# Antibody Fv variants against ribosomal protein uL29

The target is large ribosomal subunit protein uL29 from Cyanophyceae.

Target sequence: MPLPKIDDWRELSDEEISEQILATKKELFELRLQKATRQLEKPHLVRHAKHKLAQLMLLESQRTAAAKEK

Starting Fv, with its heavy chain (HC) and light chain (LC) each numbered sequentially: VH: EVQLVESGGGLVKPGGSLRLSCAASGFTFSIFSMHWVRQTPEKRLEWVATISANEDYPYFPDSVKGRFTISRDNAKNSLYLQMNSLRAEDTAVYYCARGGGGGAKYSHVRMLVWGQGTTVTVSS VL: DIVMTQTPLSLSVTPGQPASISCKSSQRLLDSNGLRFLNWYLQKPGQSPQLLIYYASNRASGVPDRFSGSGSGTDFTLKISRVEAEDVGVYYCMQSGQYPYTFGGGTKVEIK

Co-folded model of the target and the binder:
């Protein structure tokens, strides 16, 4: 399954973006704990979660910059 | 323009099987968690199934776990519910609903968009 | 499972008067971030449910400000400051804090 592109998230509201950032951080914390205890069965999930988090945070930053420009 | 349209409901005997479909349009289907919720003849609402955007996290209540399977085809903008070993208590109107965006495992469900429902009747 | 108990089961209201619906959960609906995972839905006659309130007090887009939600812990309330004819239907609370997600039994609101 392909990783999502940043444009895929653009239809989310600002609140939904904030929710997804928080949820993804929580997921990433849990995945790192599983990796540290050798319970992580699918190690690529850490990379996937990091990628998603980076995209969401970039989109949040772009929306903040766009709001200031106006 | 955001639409969810359920289909596949009908009359089936106990022990039978039925597959429900939900066609989505007007939004980027692949980034939303999707849900099935049913409404019994007594008008109670019951959550039936959830699938995350990336198809990794199907969730079910104990009442249907092992009998129902949820799936999605993001290329076809479609959500499915396979119902096996049907019982009289599964009789309900089945709604598909779009959950929160992003589809992360810990996204909390708020179902902003609902279909109009499809009726399943399980009777001998 | 978290049991969601709504009261009253039905409510008959004169137009323009306030209405209040209670929802009580069998367990606290709180996460470490202080978010309350309690939603309110309205099902108007002949329609699918529609979201009114999420996180206990946030109105969904397009919902009039006469609807307000409050509460924390196990006790939650939906208030309609001035009931209008379009507000008739069945109101459901729902918890989404843990699986399985569960709904209250519903409160029917009618105009008398």
């Amino acid at each position: 399954m392909p990783l999502p592109k940043i444009d895929d998230w653009r239809e989310l509201s600002d609140e939904e973006i904030s929710e997804q950032i928080l949820a993804t951080k929580k997921e990433l914390f849990e995945l790192r704990l599983q990796k540290a205890t050798r319970q992580l069965e699918k190690p690529h999930l850490v990379r996937h979660a990091k990628h998603k988090l980076a995209q969401l945070m970039l989109l949040e930053s772009q929306r903040t910059a766009a709001a200031k420009e106006k | 323009e955001v639409q969810l349209v359920e289909s596949g409901g009908g009359l089936v005997k106990p022990g039978g099987s039925l597959r429900l479909s939900c066609a989505a349009s007007g939004f980027t289907f692949s980034i939303f968690s999707m849900h099935w919720v049913r409404q019994t003849p007594e008008k109670r609402l019951e959550w039936v199934a959830t699938i995350s955007a990336n198809e990794d996290y199907p969730y079910f209540p104990d009442s249907v776990k092992g009998r129902f399977t949820i799936s999605r085809d993001n290329a076809k903008n479609s959500l499915y519910l396979q119902m096996n070993s049907l019982r009289a208590e599964d009789t309900a109107v089945y709604y598909c609903a779009r959950g929160g965006g992003g589809g992360a495992k810990y996204s909390h469900v708020r179902m902003l968009v609902w279909g109009q429902g499809t009726t399943v009747t399980v009777s001998s | 499972d978290i049991v969601m108990t709504q009261t009253p089961l039905s409510l008959s209201v004169t137009p323009g008067q306030p209405a209040s619906i209670s929802c009580k959960s069998s367990q606290r609906l709180l996460d470490s971030n202080g978010l309350r995972f309690l939603n309110w839905y309205l099902q108007k006659p002949g329609q699918s449910p529609q979201l009114l309130i999420y996180y206990a007090s946030n109105r969904a887009s397009g919902v009039p400000d006469r609807f307000s939600g409050s509460g924390s812990g196990t006790d939650f309330t939906l208030k309609i400051s001035r009931v209008e004819a379009e507000d008739v239907g069945v109101y459901y609370c729902m918890q989404s804090g843990q699986y399985p997600y569960t709904f209250g039994g519903g409160t029917k609101v009618e105009i008398k």

All structures and binding effects described here are computational predictions, not laboratory measurements.

## Trial 1: HC F27R

The replacement HC F27R is predicted to impair binding relative to the starting design, which remains the template, the best design so far. HC F27 in CDR-H1 only grazes target E11. Arginine could in principle pair with that glutamate, but the variant has no reliable pose, so the contacts leave the loss unexplained.

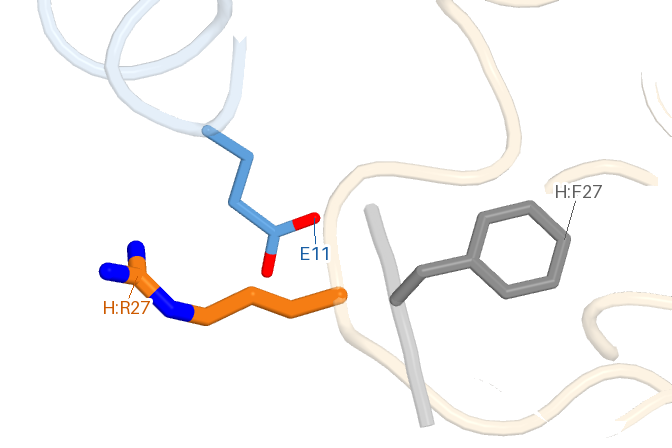
HC F27R beside target E11, with the old side chain in gray, the new one in orange and the target in blue. In every panel, a dashed line is a polar contact in that particular model; some don't hold up in repeat predictions, and the text doesn't count them.

## Trial 2: HC Y106R and LC Y54F

Together, HC Y106R and LC Y54F are predicted to impair binding severely. In the template, HC Y106 in CDR-H3 lies against target A23, K26, E27 and E30 and hydrogen-bonds to E30. Framework residue LC Y54 touches and hydrogen-bonds to target E15. The variant cannot be placed with confidence, and losing either the HC ring or the LC hydroxyl could be responsible.

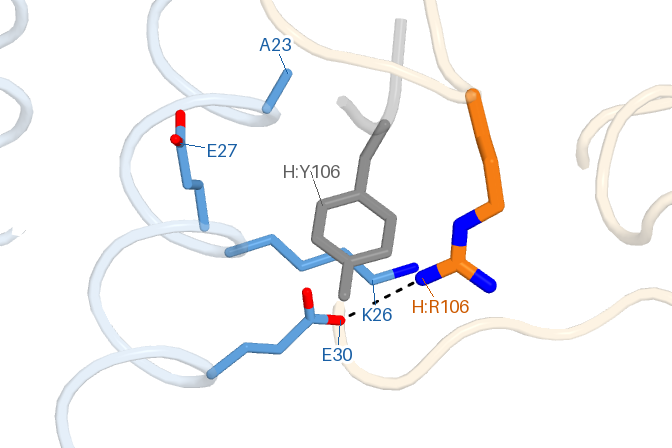
HC Y106R with target A23, K26, E27 and E30.

## Trial 3: HC A53F

HC A53F is predicted to improve binding and becomes part of the template. Alanine at this CDR-H2 position has no stable contact, whereas phenylalanine rests against target P4, W9 and K52. Proline, tryptophan and the aliphatic stem of lysine offer nonpolar surface that alanine is probably too short to reach. Nearby, HC D56 gains contact with target L45 and a hydrogen bond to target H48, and HC Y57 now packs against target E27.

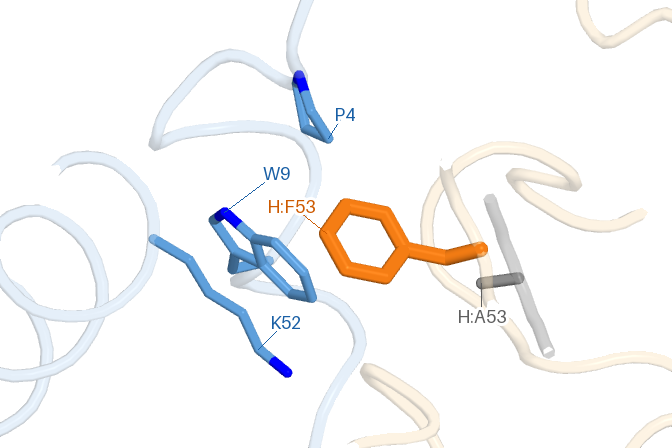
HC A53F with target P4, W9 and K52.

## Trial 4: HC I31G and HC Y57R

Combining HC I31G with HC Y57R is predicted to impair binding greatly. HC I31 in CDR-H1 covers target P4, D8, W9, E11 and L12, while HC Y57 in CDR-H2 touches target E27 and L45 and hydrogen-bonds to E27. Glycine removes a hydrophobic side chain and arginine replaces an aromatic ring. Either may matter, and no dependable pose emerges.

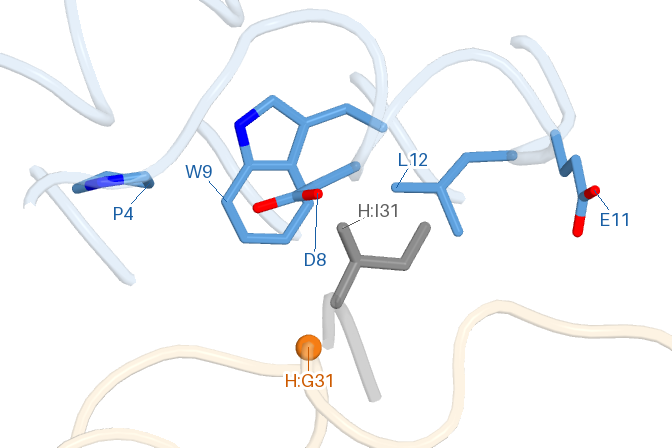
HC I31G with target P4, D8, W9, E11 and L12.

## Trial 5: HC A104E

With HC A104E in CDR-H3, binding is predicted to be strongly impaired. The alanine has no persistent contact in the template, and the variant's placement is uncertain, so contacts give no direct explanation. One possibility is that a larger, negative side chain suits this loop poorly, since it faces a target helix carrying E19, E27 and E30.

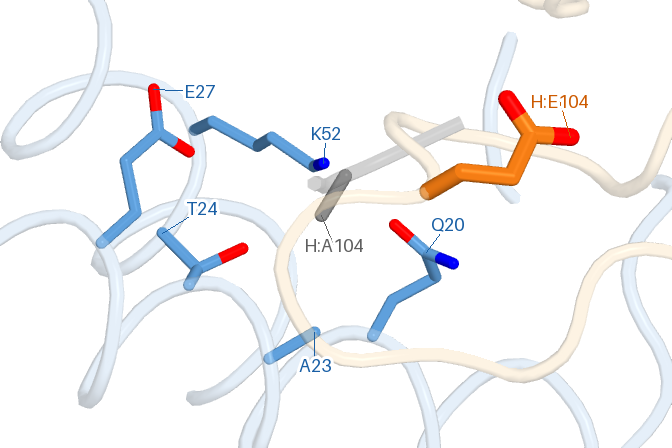
HC A104E laid onto the template's pose, with target Q20, A23, T24, E27 and K52.

## Trial 6: HC G102V and HC Y106F

The CDR-H3 pair HC G102V and HC Y106F is predicted to impair binding sharply. The backbone of HC G102 hydrogen-bonds to target K52, an arrangement that branched valine may distort. Phenylalanine keeps the ring of HC Y106 but lacks the hydroxyl for bonding to target E30. The modelled complex is unreliable, and the two effects cannot be separated.

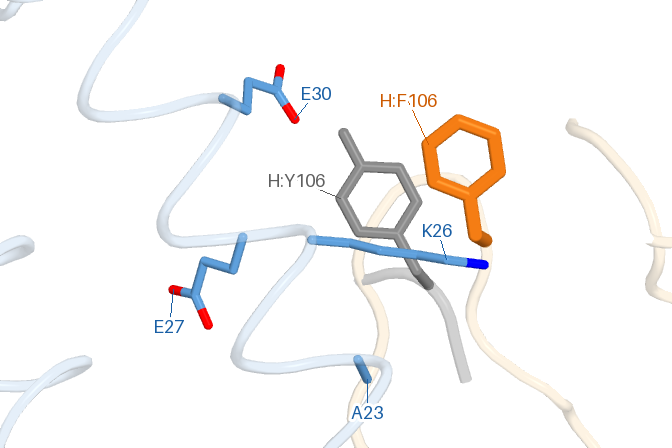
HC Y106F with target A23, K26, E27 and E30.

## Trial 7: HC Y57I

On its own, HC Y57I is predicted to impair binding severely, leaving no trustworthy pose. Isoleucine is hydrophobic but cannot reproduce the tyrosine's hydrogen bond to target E27. The site appears to favor a ring that packs against target E27 and L45 while presenting a polar tip, a reading also consistent with the arginine in trial 4.

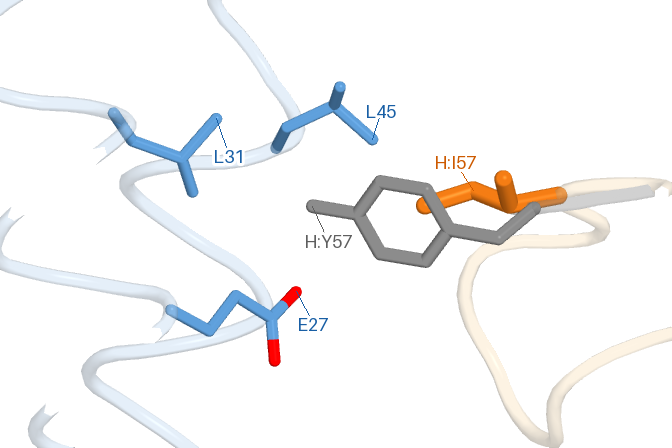
HC Y57I laid onto the template's pose, with target E27, L31 and L45.

## Trial 8: HC G101L

A large impairment of binding is predicted for HC G101L. This CDR-H3 glycine hydrogen-bonds to target Q20 through its backbone, while the leucine variant finds no well-defined position on the target. A close backbone approach may leave little room for a side chain, or may need a conformation that glycine adopts most easily.

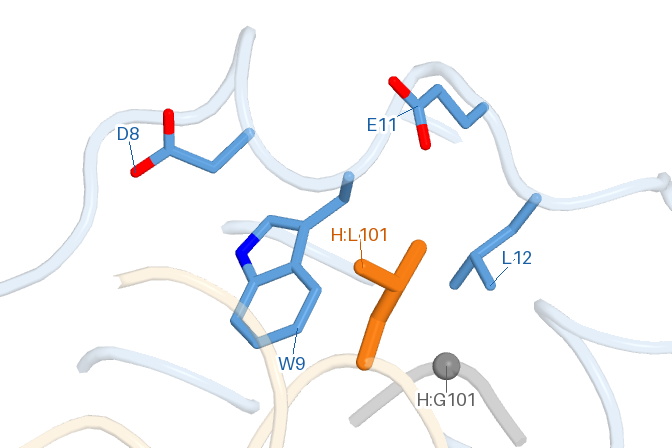
HC G101L with target D8, W9, E11 and L12.

## Trial 9: HC D56L and HC G102W

HC D56L with HC G102W is predicted to impair binding greatly. HC D56 in CDR-H2 touches target L45 and H48 and makes a hydrogen bond to H48 that a leucine side chain cannot form. Tryptophan adds considerable bulk where the HC G102 backbone meets target K52. The variant's pose is doubtful, and neither replacement can be singled out.

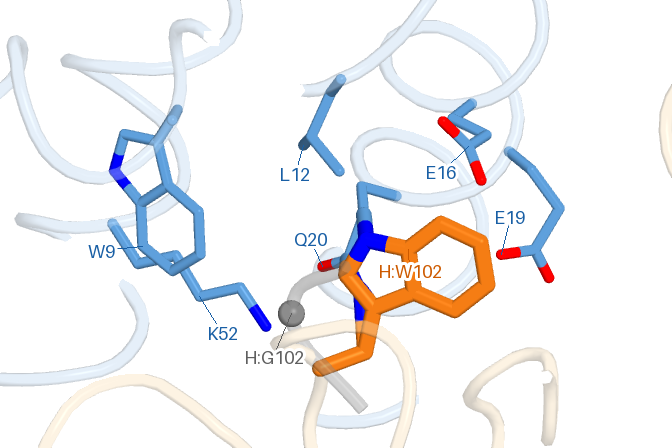
HC G102W with target W9, L12, E16, E19, Q20 and K52.

## Trial 10: HC G100V and LC N58K

Together, HC G100V and LC N58K are predicted to improve binding, and both join the template. LC N58 in CDR-L2 only brushes target E15, whereas the longer, positive lysine forms a salt bridge with it. In CDR-H3, HC V100 lightly touches target Q20, where glycine has no stable contact. HC R110 loses its own salt bridge to target E15. The new charge pair is a plausible contributor, but neither replacement is tested alone.

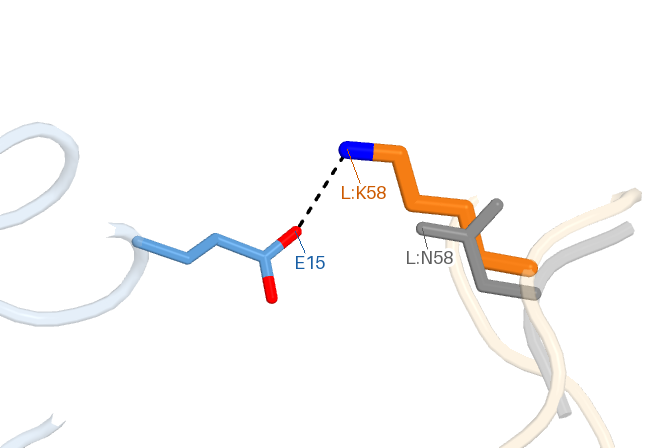
LC N58K with target E15.

## Trial 11: HC S107Y

The CDR-H3 replacement HC S107Y is predicted to impair binding. Serine hydrogen-bonds to target Q20, while tyrosine instead leans on target A23. The backbone bond from HC G102 to target K52 also disappears. The added packing apparently does not make up for the polar contacts that the smaller residue allows.

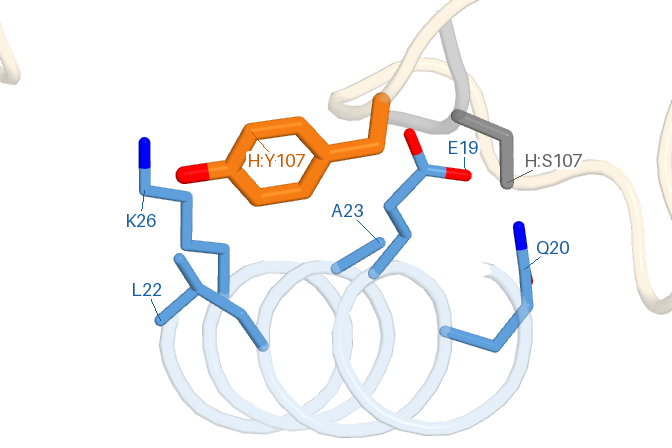
HC S107Y with target E19, Q20, L22, A23 and K26.

## Trial 12: HC F32Y and HC G102K

Binding is predicted to be severely impaired by HC F32Y plus HC G102K. In the template, HC F32 in CDR-H1 sits against target E11 and L12, and the variant yields no credible pose for comparison. Every variant replacing HC G102 fares badly, suggesting that its backbone bond to target K52 favors glycine, although each also carries a second replacement.

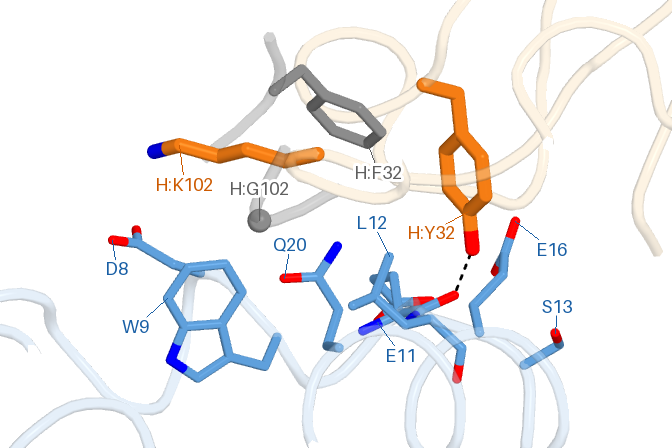
HC G102K and HC F32Y with target residues including W9, E11, L12, E16 and Q20.

## Trial 13: HC I31L and HC N54H

Pairing HC I31L with HC N54H is predicted to impair binding strongly. Leucine keeps contact with target D8 and W9 but loses E11 and L12, and histidine in CDR-H2 gives up the asparagine's contact with target M1. HC T28, F32 and F53 also lose packing against target D8, E11 and P4, respectively. These modest changes in shape seem to loosen the fit across the target's N-terminal region.

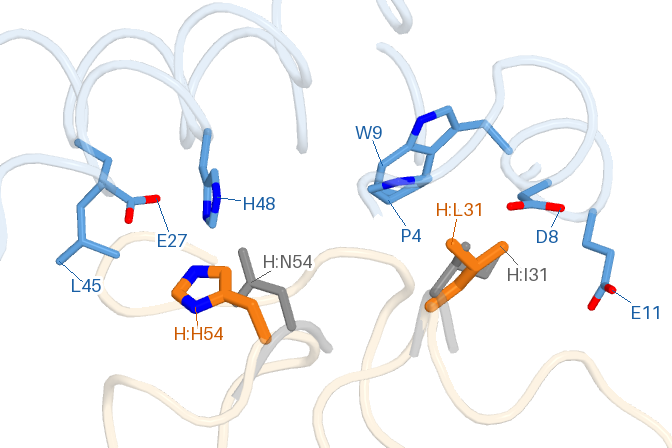
HC I31L and HC N54H with target P4, D8, W9, E11, E27, L45 and H48.

## Trial 14: HC P58T

HC P58T in CDR-H2 is predicted to improve binding and is carried into the template. Neither residue makes a lasting target contact, and LC Y54 loses its packing against target E15, so the contacts do not explain the gain. Removing proline's backbone constraint might help the neighboring HC D56 and Y57 settle, but this is conjecture.

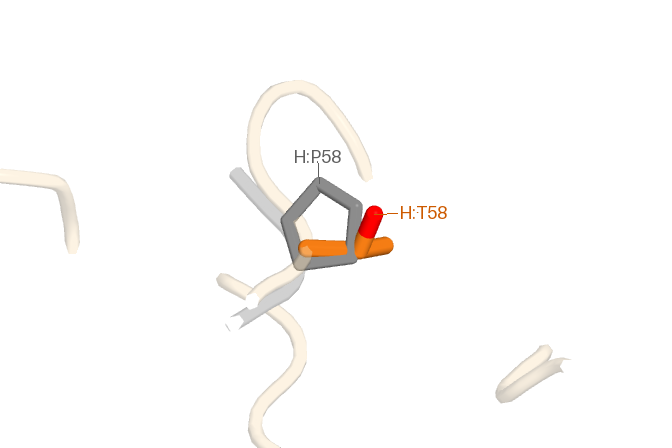
HC P58T, with no target residue close enough to be drawn.

## Trial 15: HC G101D

For HC G101D, the prediction is greatly impaired binding. Aspartate packs against target Q20 in place of glycine's backbone hydrogen bond and brings a negative charge close to target E19. HC G102 loses its bond to target K52, and HC I31 and F32 lose packing against target E11, although LC Y54 regains target E15. Repulsion may contribute, but neutral leucine also fares badly here, pointing to a need for glycine's size or flexibility.

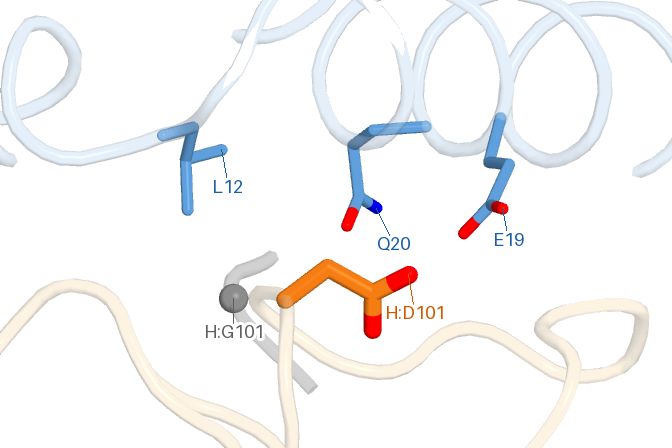
HC G101D with target L12, E19 and Q20.

## Trial 16: HC F53M and HC G103E

The combination of HC F53M and HC G103E is predicted to impair binding. Methionine retains contact with target P4 and W9 but not K52. In CDR-H3, HC G103 only skims target Q20; glutamate gains a backbone bond to it but places its charge near target E27. HC D56 trades its contacts with target H48 for a salt bridge to target K42, HC I31 loses target E11, and LC Y54 regains packing against target E15. Reduced packing, repulsion or both may outweigh the gains.

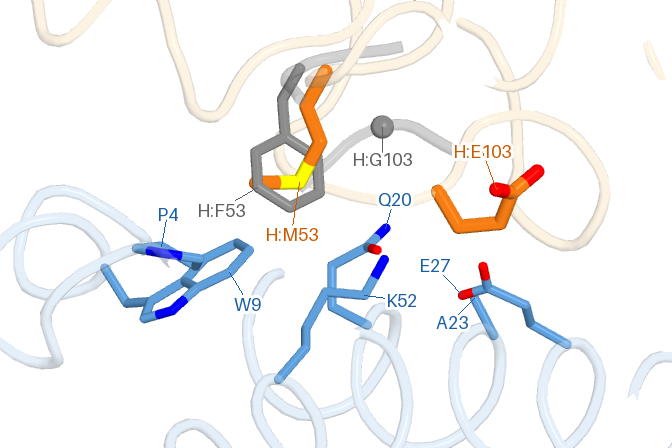
HC F53M and HC G103E with target P4, W9, Q20, A23, E27 and K52.

## Final design and what the target favors

The best design is the template from trial 14, carrying HC A53F, HC P58T, HC G100V and LC N58K. It is predicted to bind far better than the starting Fv, and its interface is modelled with confidence.

Final sequence: VH: EVQLVESGGGLVKPGGSLRLSCAASGFTFSIFSMHWVRQTPEKRLEWVATISFNEDYTYFPDSVKGRFTISRDNAKNSLYLQMNSLRAEDTAVYYCARGVGGGAKYSHVRMLVWGQGTTVTVSS VL: DIVMTQTPLSLSVTPGQPASISCKSSQRLLDSNGLRFLNWYLQKPGQSPQLLIYYASKRASGVPDRFSGSGSGTDFTLKISRVEAEDVGVYYCMQSGQYPYTFGGGTKVEIK

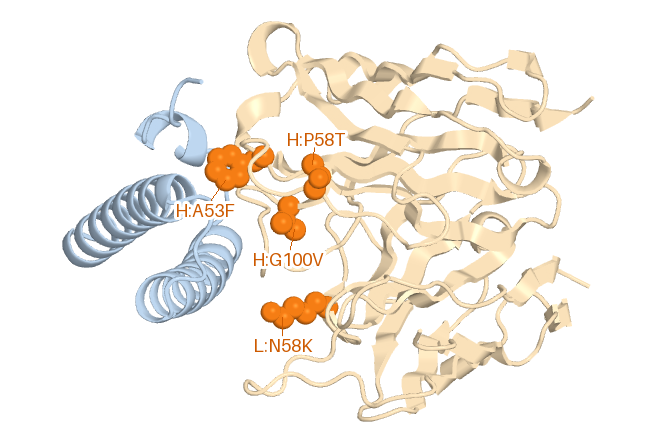
The final complex, with the target in pale blue, the binder in pale orange and side chains that differ from the start as orange spheres.

At the target's N-terminal region, the predictions favor closely fitting hydrophobic side chains: HC F53 against target P4 and W9, along with K52, and HC I31 and F32 around target E11 and L12. HC T28 adds hydrogen bonds to target E11. Tyrosines are favored at HC 57 and 106, flanking target E27, with HC D56 bonding to target H48.

Along the acidic helix, the favored partners are positive residues and hydrogen-bond donors: LC K58 for target E15, and HC R110 and LC Y55 for target E19. Small residues at HC G101, G102 and S107 supply the hydrogen bonds to target Q20 and K52.

The predictions argue against bulk at those small positions, against acidic residues in the stretch from HC 101 to 104, and against removing the contacting aromatic rings. The evidence is clearest at HC 53, 57, 101, 104 and 107, where replacements are tested singly.